# Designing a minibinder against a Panpulmonata methylated-DNA--protein-cysteine methyltransferase

The target is a methylated-DNA--protein-cysteine methyltransferase from Panpulmonata, a type of enzyme that repairs alkylated guanine in DNA.

Target sequence: MEMANLIRNTQCKGKIFNFILTSPIGDIKITSCLDGLHSVMPCAEDDSNFSPDERRPVLLKPGQKDGNLVDCDPANKCFIWLKNYFTDRVASSDLPPLCNSVVKTDSFCAHALQLLPKAAPMGTTVTYKDLARLCGNEKACRAAGHAMATNPVALLIPCHRVITSSGGPGNYAHGKKNSTKIWLLKFEQGPLQGTCKHLR

The site includes target residues D106–H111, the loop and helix running from C135 to T150, and an N-terminal patch around M3, L6 and I7. The binder has 73 residues and three helices.

Starting binder: MSEKEKKREELWNRAFELFNFLYKLKRDEKKRKYYNLIEKIMDEVENAFDEPIEEIEKVIEKYEKIYLKIISQ

Modelled complex:
């Protein structure tokens, strides 16, 4: 048995819906089936053109091939969650469901992602070491970083709140999304905060 | 992305999947006699990312083989 055969994910057989939203951090793509979310990610692959605007609304972009959000309940719930998050700074703990095809049970990654919303509520941070310790493997900071990098649903699972022990955003993604991460941390401190308390 | 960056990303993904398999195995009561070995391997895999690409690959290949031996018991 080769290692490659052990890493295959269960594939979803359902219809896949894709929606693109505007947002303060740029366009966000939601991928979902009728049973749950597959992915929530900024459309930009890196921060080379990152130009955030807190006043940019969360709206479904016109011309969507897959119809309306109401046709896909998990995507619609995700839209509402994101709208509440960016408009009111509310991060509801009642998350839209994830499709079973993106949930990897019993792995370190799944455990770290499941623990994170409670370990780092809005306006707080945890270190990679703290998260690894919560998973029972306090030496596994790099594995915790990898788990954060493979988060299928940005913002809903708040991997941006995980920082280095020195208070910086980390070098795991080699700076690809560090500006977005710093902005989100600053945004979560409230409308009158001038700086992120964990800037590196 | 350069070929070197693609190779590093590939090795990183292999190491992470190996780490996930070892993590799961450390919770399998049938493999309890291997728990100390598994923990050591997880530490070694975790630390390998401080090394050059060639050393990362050697560490991963070594411990993938040992993992497969453990699960075959």
């Amino acid at each position: 048995m080769e290692m490659a055969n052990l890493i295959r994910n269960t594939q979803c057989k359902g219809k896949i819906f894709n929606f693109i939203l505007t947002s303060p951090i740029g366009d966000i793509k939601i991928t979902s089936c009728l049973d749950g979310l597959h992915s929530v990610m900024p459309c930009a692959e890196d921060d080379s053109n990152f130009s955030p605007d807190e006043r940019r609304p969360v709206l479904l972009k016109p011309g969507q091939k897959d119809g309306n959000l109401v046709d896909c309940d998990p995507a619609n719930k995700c839209f509402i969650w994101l709208k509440n998050y960016f408009t009111d700074r509310v991060a509801s703990s009642d998350l839209p469901p994830l499709c079973n095809s993106v949930v990897k049970t019993d792995s370190f990654c799944a455990h770290a992602l499941q623990l994170l919303p409670k370990a780092a509520p809005m306006g707080t941070t945890v270190t990679y070491k703290d998260l690894a310790r919560l998973c029972g493997n306090e030496k596994a900071c790099r594995a915790a970083g990898h788990a954060m990098a493979t988060n299928p649903v940005a913002l809903l699972i708040p991997c941006h709140r995980v920082i280095t022990s020195s208070g910086g955003p980390g070098n795991y993604a080699h700076g690809k999304k560090n500006s977005t991460k710093i902005w989100l941390l600053k945004f979560e401190q409230g409308p009158l905060q001038g700086t992120c308390k964990h800037l590196r | 992305m350069s070929e070197k960056e693609k190779k590093r990303e590939e090795l990183w993904n292999r190491a992470f999947e190996l780490f996930n398999f070892l993590y799961k195995l450390k919770r399998d009561e049938k493999k309890r006699k291997y728990y100390n070995l598994i923990e050591k391997i997880m530490d070694e895999v975790e630390n390998a990312f401080d090394e050059p690409i060639e050393e990362i690959e050697k560490v991963i290949e070594k411990y993938e083989k040992i993992y497969l031996k453990i699960i075959s018991q």

All structures and outcomes here come from computational prediction, and real binding may differ. Each mutant is built on and compared with the reference, the best design up to that point. Substitutions always refer to the binder.

## 1. E9R

E9, in helix 1, has no stable contact with the target. The arginine mutant scores below the reference, and its placement on the target is uncertain. The contacts do not explain why.

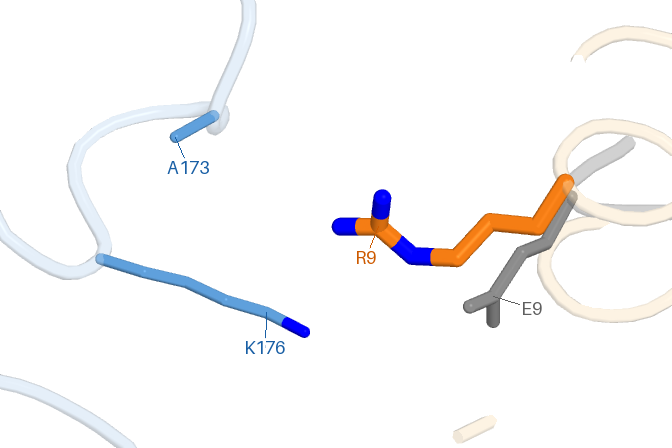
E9R overlaid on the reference pose near target A173 and K176, with the old side chain gray, the new one orange and target residues blue. In every panel, a dashed line is a polar contact in that particular model; the text goes by what most predictions agree on, which may be fewer bonds.

## 2. Y23L

Y23, in helix 1, lies against target S107, F108 and N137 and hydrogen-bonds to H111 and the C135 backbone. Leucine is predicted to diminish binding. No reliable pose emerges, plausibly because leucine lacks both the ring and the hydroxyl.

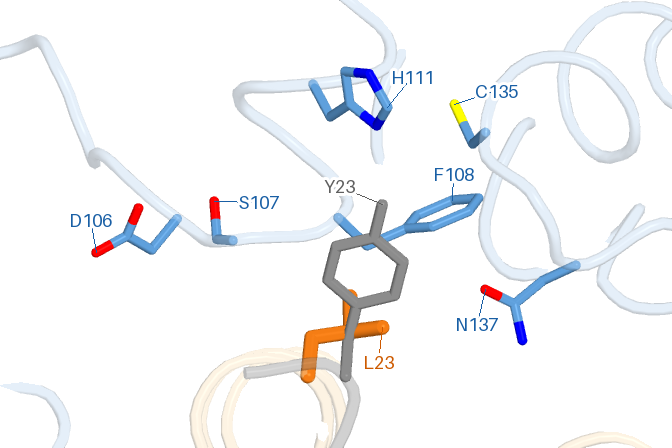
Y23L overlaid on the reference pose, with target F108, H111 and C135.

## 3. E17V

E17, in helix 1, touches target I7 and forms a salt bridge with K104. With valine, the design scores below the reference and has no dependable pose. Losing the charge pair may matter, as may valine's poor fit to helices.

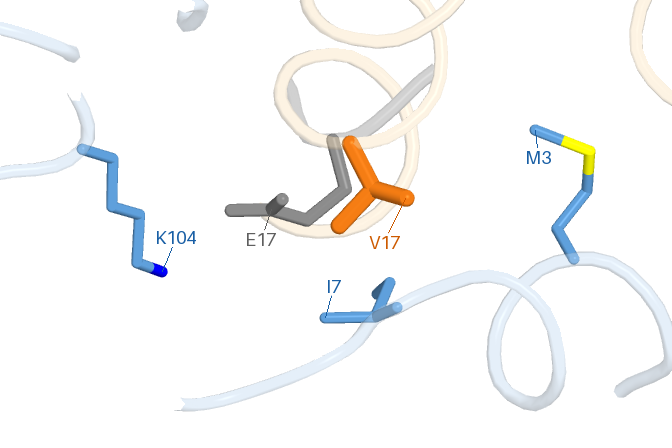
E17V beside target M3, I7 and K104.

## 4. E46K

E46, in helix 2, contacts target K139, A140 and R142, forms a salt bridge with R142, and hydrogen-bonds to the backbone of C141, R142 and A143. Lysine scores below the reference, leaving the pose unresolved. The glutamate appears to cap the start of a target helix, where a positive charge would be unwelcome.

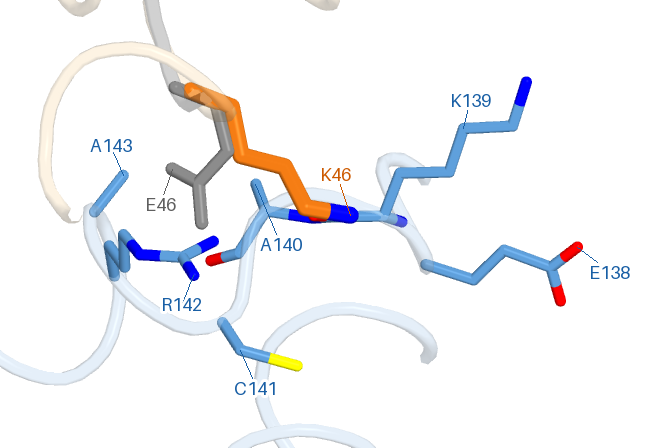
E46K overlaid on the reference pose, with target K139 through A143.

## 5. E46Y

Tyrosine now replaces the same glutamate and its bonds to target C141–A143. This is predicted to diminish binding, and the binder cannot be placed reliably. A bulky neutral ring is probably a poor stand-in for a carboxylate.

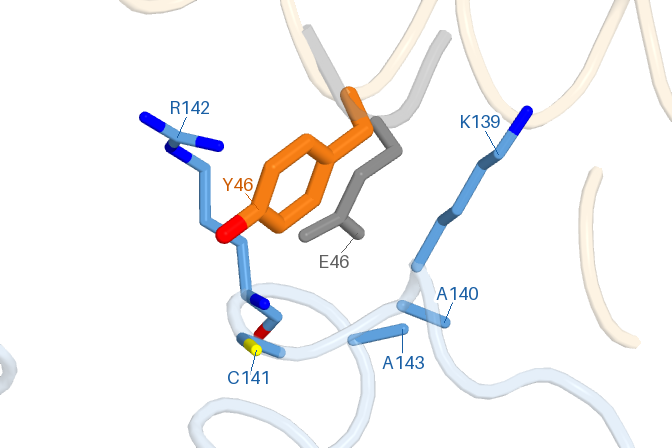
E46Y overlaid on the reference pose, with target C141, R142 and A143.

## 6. E46D

Aspartate shortens the acid facing target C141–A143 by one carbon. The mutant scores level with the reference and is not kept. D46 retains the R142 salt bridge and the bonds to the R142 and A143 backbone, while binder N47 gains a hydrogen bond to R142. Negative charge seems to matter more here than length.

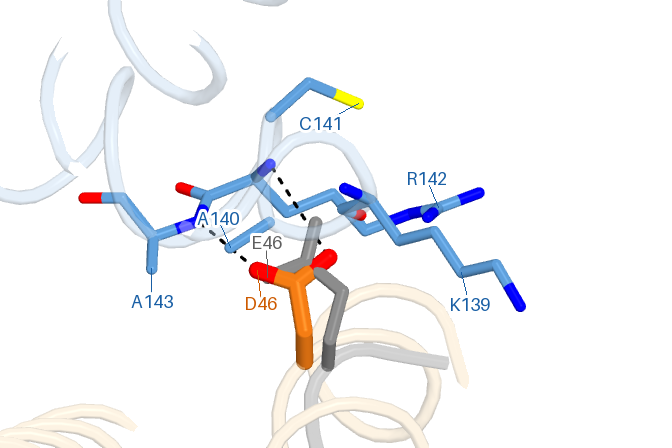
E46D against target A140, R142 and A143.

## 7. R27Q

R27, in helix 1, only grazes target D106. Glutamine leaves predicted binding essentially unchanged, so the reference stands. Q27 makes no lasting contact, suggesting that this position contributes little.

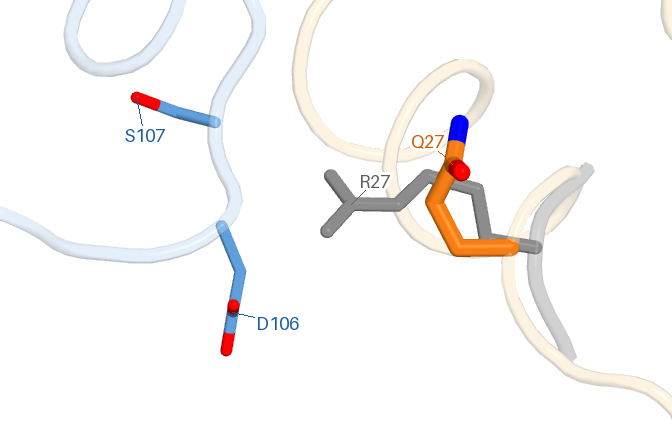
R27Q near target D106 and S107.

## 8. F19E and R27L

In helix 1, F19 rests on target F108, A140 and A143, while R27 brushes D106. The double mutant scores below the reference and lacks a trustworthy pose. A charge on that nonpolar patch is the likelier cause, although neither substitution is tested alone.

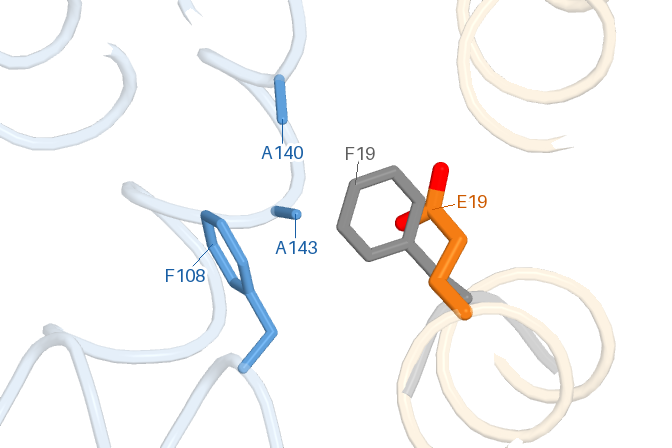
F19E facing target F108, A140 and A143.

## 9. Y67F

Y67, in helix 3, sits against target M3 and L6. Phenylalanine scores about the same and is not adopted. F67 touches the same residues, so the hydroxyl appears dispensable.

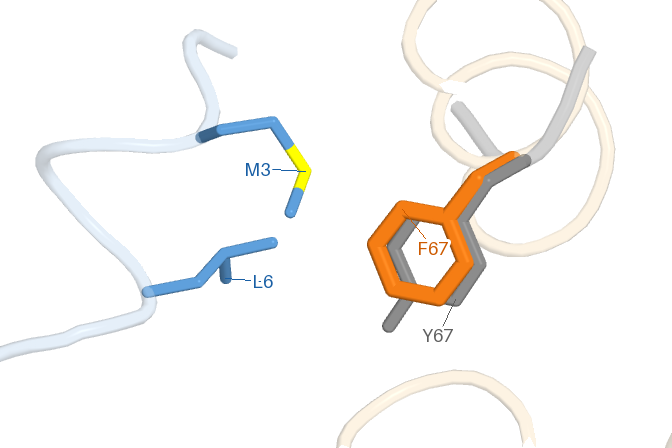
Y67F against target M3 and L6.

## 10. W12Q

W12, in helix 1, leans on target H146. Glutamine is predicted to boost binding greatly, and this mutant becomes the reference. Q12 also contacts H146, so the contacts do not account for the gain. A smaller, polar side chain may simply sit more easily beside the histidine.

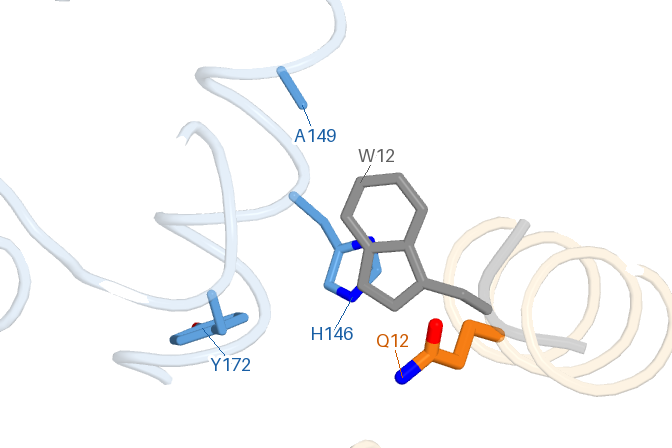
W12Q with target H146, A149 and Y172.

## 11. F16Y

F16, in helix 1, nestles among target C109, A143, H146 and A147. Tyrosine scores below the reference. Y16 gains a hydrogen bond to the A147 backbone but loses A143, and binder E64 loses target M3. The hydroxyl may push the ring out of a snug fit.

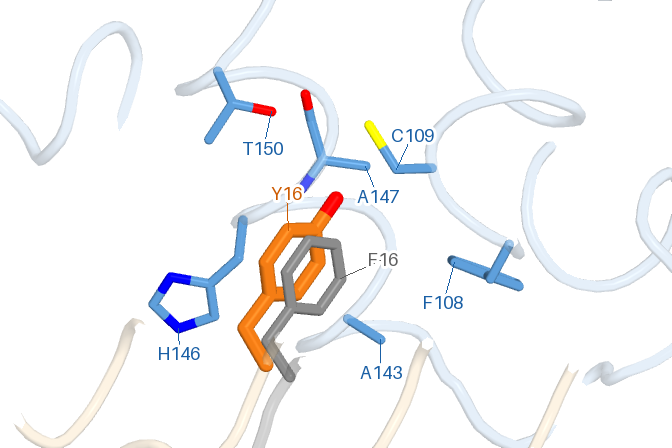
F16Y among target C109, A143, H146 and A147.

## 12. F19Y and F49M

F19 contacts target F108, A140 and A143, and F49, in helix 2, contacts R142, A143 and H146. Together the substitutions score above the reference, and both are carried forward. Y19 gives up A140 but hydrogen-bonds to target N137, while M49 keeps the partners of F49. The new bond or methionine's flexibility could help, but their shares cannot be separated.

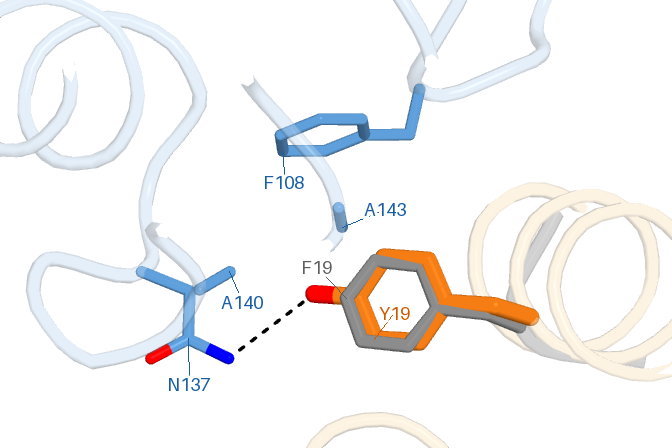
F19Y with target F108, N137, A140 and A143.

## 13. F16M and Y19F

In this reference, F16 touches target C109, A143, H146, A147 and T150, and Y19 touches F108 and A143 and bonds to N137. The pair makes little difference to predicted binding and is not retained. M16 loses A147 and T150, while F19 trades the N137 bond for contact with A140. Both positions seem to tolerate these nonpolar alternatives, though opposing effects could be cancelling.

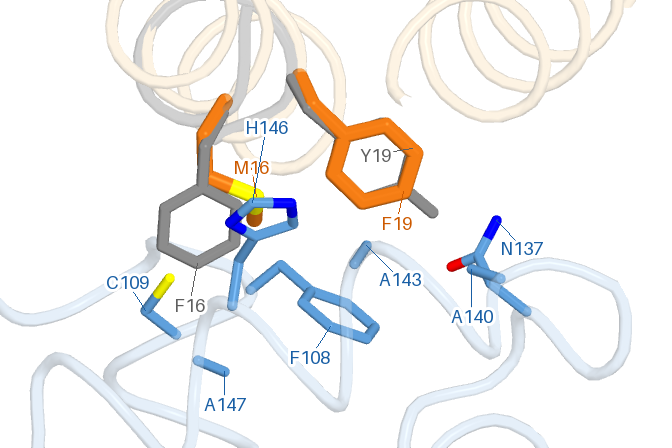
F16M and Y19F with target F108, C109, N137, A143 and H146.

## 14. N20E and M49S

N20, in helix 1, touches target S107 and hydrogen-bonds to the F108 and C109 backbone. M49 covers target R142, A143 and H146. The mutant scores far below the reference. E20 keeps the backbone bonds, but S49 scarcely reaches R142, and binder Q12, F16 and Y19 each lose an interaction. Lost packing at position 49 is a plausible cause, though the new charge at 20 may contribute.

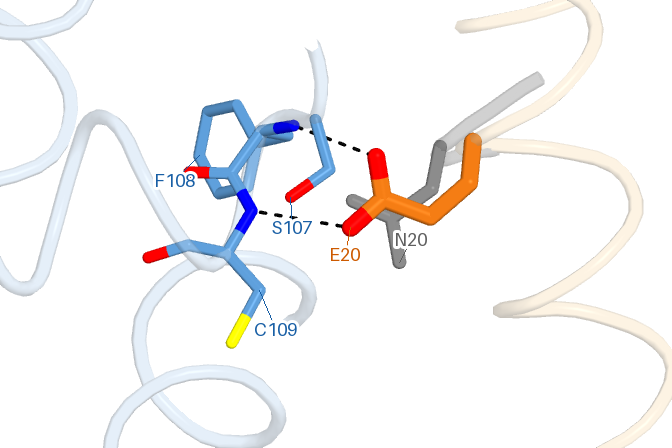
N20E beside target S107, F108 and C109.

## 15. Y23N

Y23 still contacts target S107 and F108 and bonds to H111 and the C135 backbone. Asparagine is predicted to diminish binding sharply, with no reliable pose. As leucine also scores lower, the position probably needs tyrosine's combination of a ring and a far-reaching polar tip.

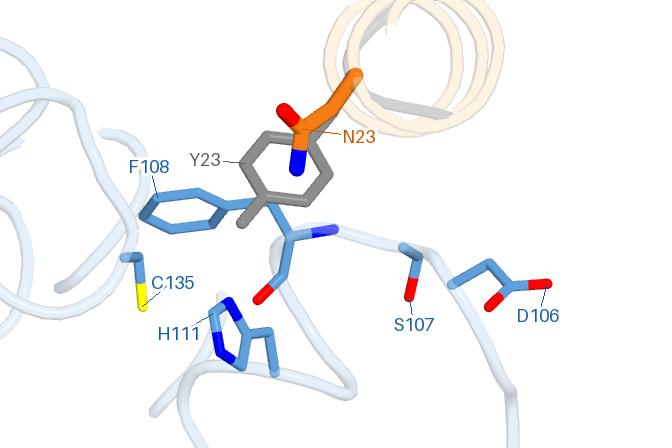
Y23N overlaid on the reference pose, with target F108, H111 and C135.

## 16. F16Y

F16, in contact with target C109, A143, H146, A147 and T150, becomes tyrosine again, now alongside Y19 and M49. The result scores far below the reference. Y16 bonds to the A147 backbone but loses C109 and T150, and binder Q12 and M49 both lose target H146. Once more, the extra hydrogen bond seems not to repay the disturbed packing.

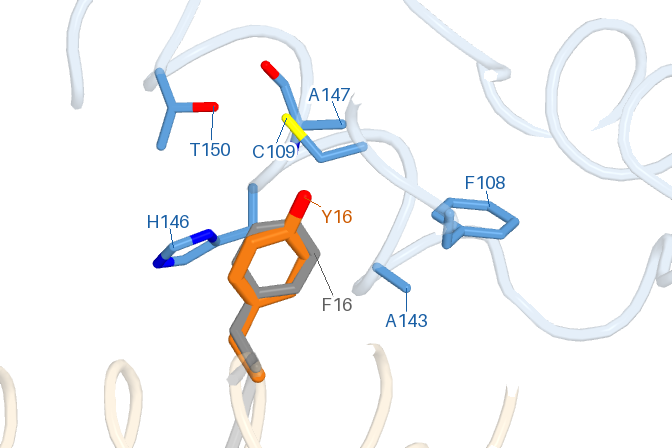
F16Y with target C109, A143, H146, A147 and T150.

## 17. E9R

E9 now makes glancing contact with target H174. Arginine is predicted to boost binding, and this mutant becomes the reference. R9 settles against H174. Binder E46 loses its salt bridge with target R142 but gains contact with K139, and the backbones of E46 and N47 bond to R142.

The same substitution scores below the starting design in mutant 1. The intervening changes, perhaps the removal of the tryptophan a turn away, may let the long side chain reach the target.

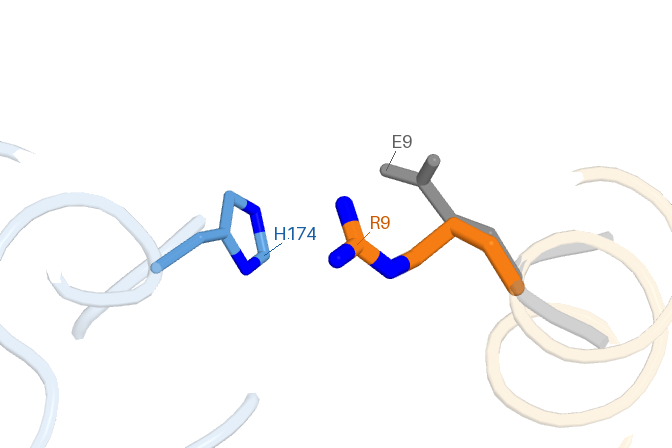
E9R beside target H174.

## 18. F16E

F16 sits against target C109, A143, H146 and A147. With glutamate, the design scores far below the reference and cannot be placed with confidence. Burying a charge in this largely nonpolar pocket is probably costly.

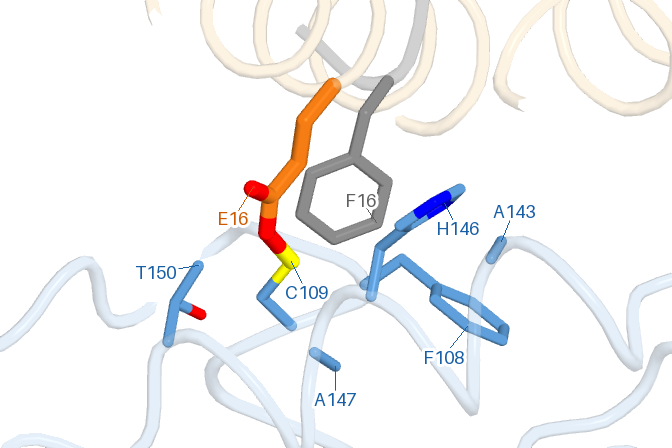
F16E among target C109, A143, H146 and A147.

## The final design

The best design is mutant 17, which carries E9R, W12Q, F19Y and F49M. It scores far above the start, and its interface is predicted with confidence.

Final binder: MSEKEKKRRELQNRAFELYNFLYKLKRDEKKRKYYNLIEKIMDEVENAMDEPIEEIEKVIEKYEKIYLKIISQ

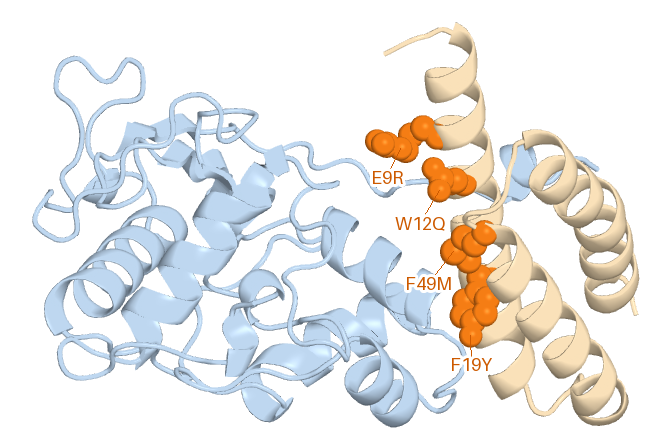
The final complex, with the target pale blue, the binder pale orange and side chains that differ from the start as orange spheres.

## What the predictions favor

Helix 1 carries the core of the interface. The predictions favor a nonpolar side chain at binder position 16, with phenylalanine retained and methionine tolerated in one double mutant. Position 19 suits an aromatic ring against target F108, N20 bonds to the target backbone, and position 23 needs tyrosine to reach target H111 and C135. At the edge, glutamine is strongly preferred to tryptophan at 12, while arginine at 9 helps only in the later background.

In helix 2, the predictions favor an acid at 46, facing the start of the target's C141–A143 helix, and a sizeable nonpolar residue at 49. In helix 3, either tyrosine or phenylalanine at 67 covers target M3 and L6.

The substitutions to avoid are tyrosine or glutamate at 16, valine at 17, leucine or asparagine at 23, and lysine or tyrosine at 46. Glutamate at 19 and serine at 49 are also suspect, though each is seen only in a double mutant.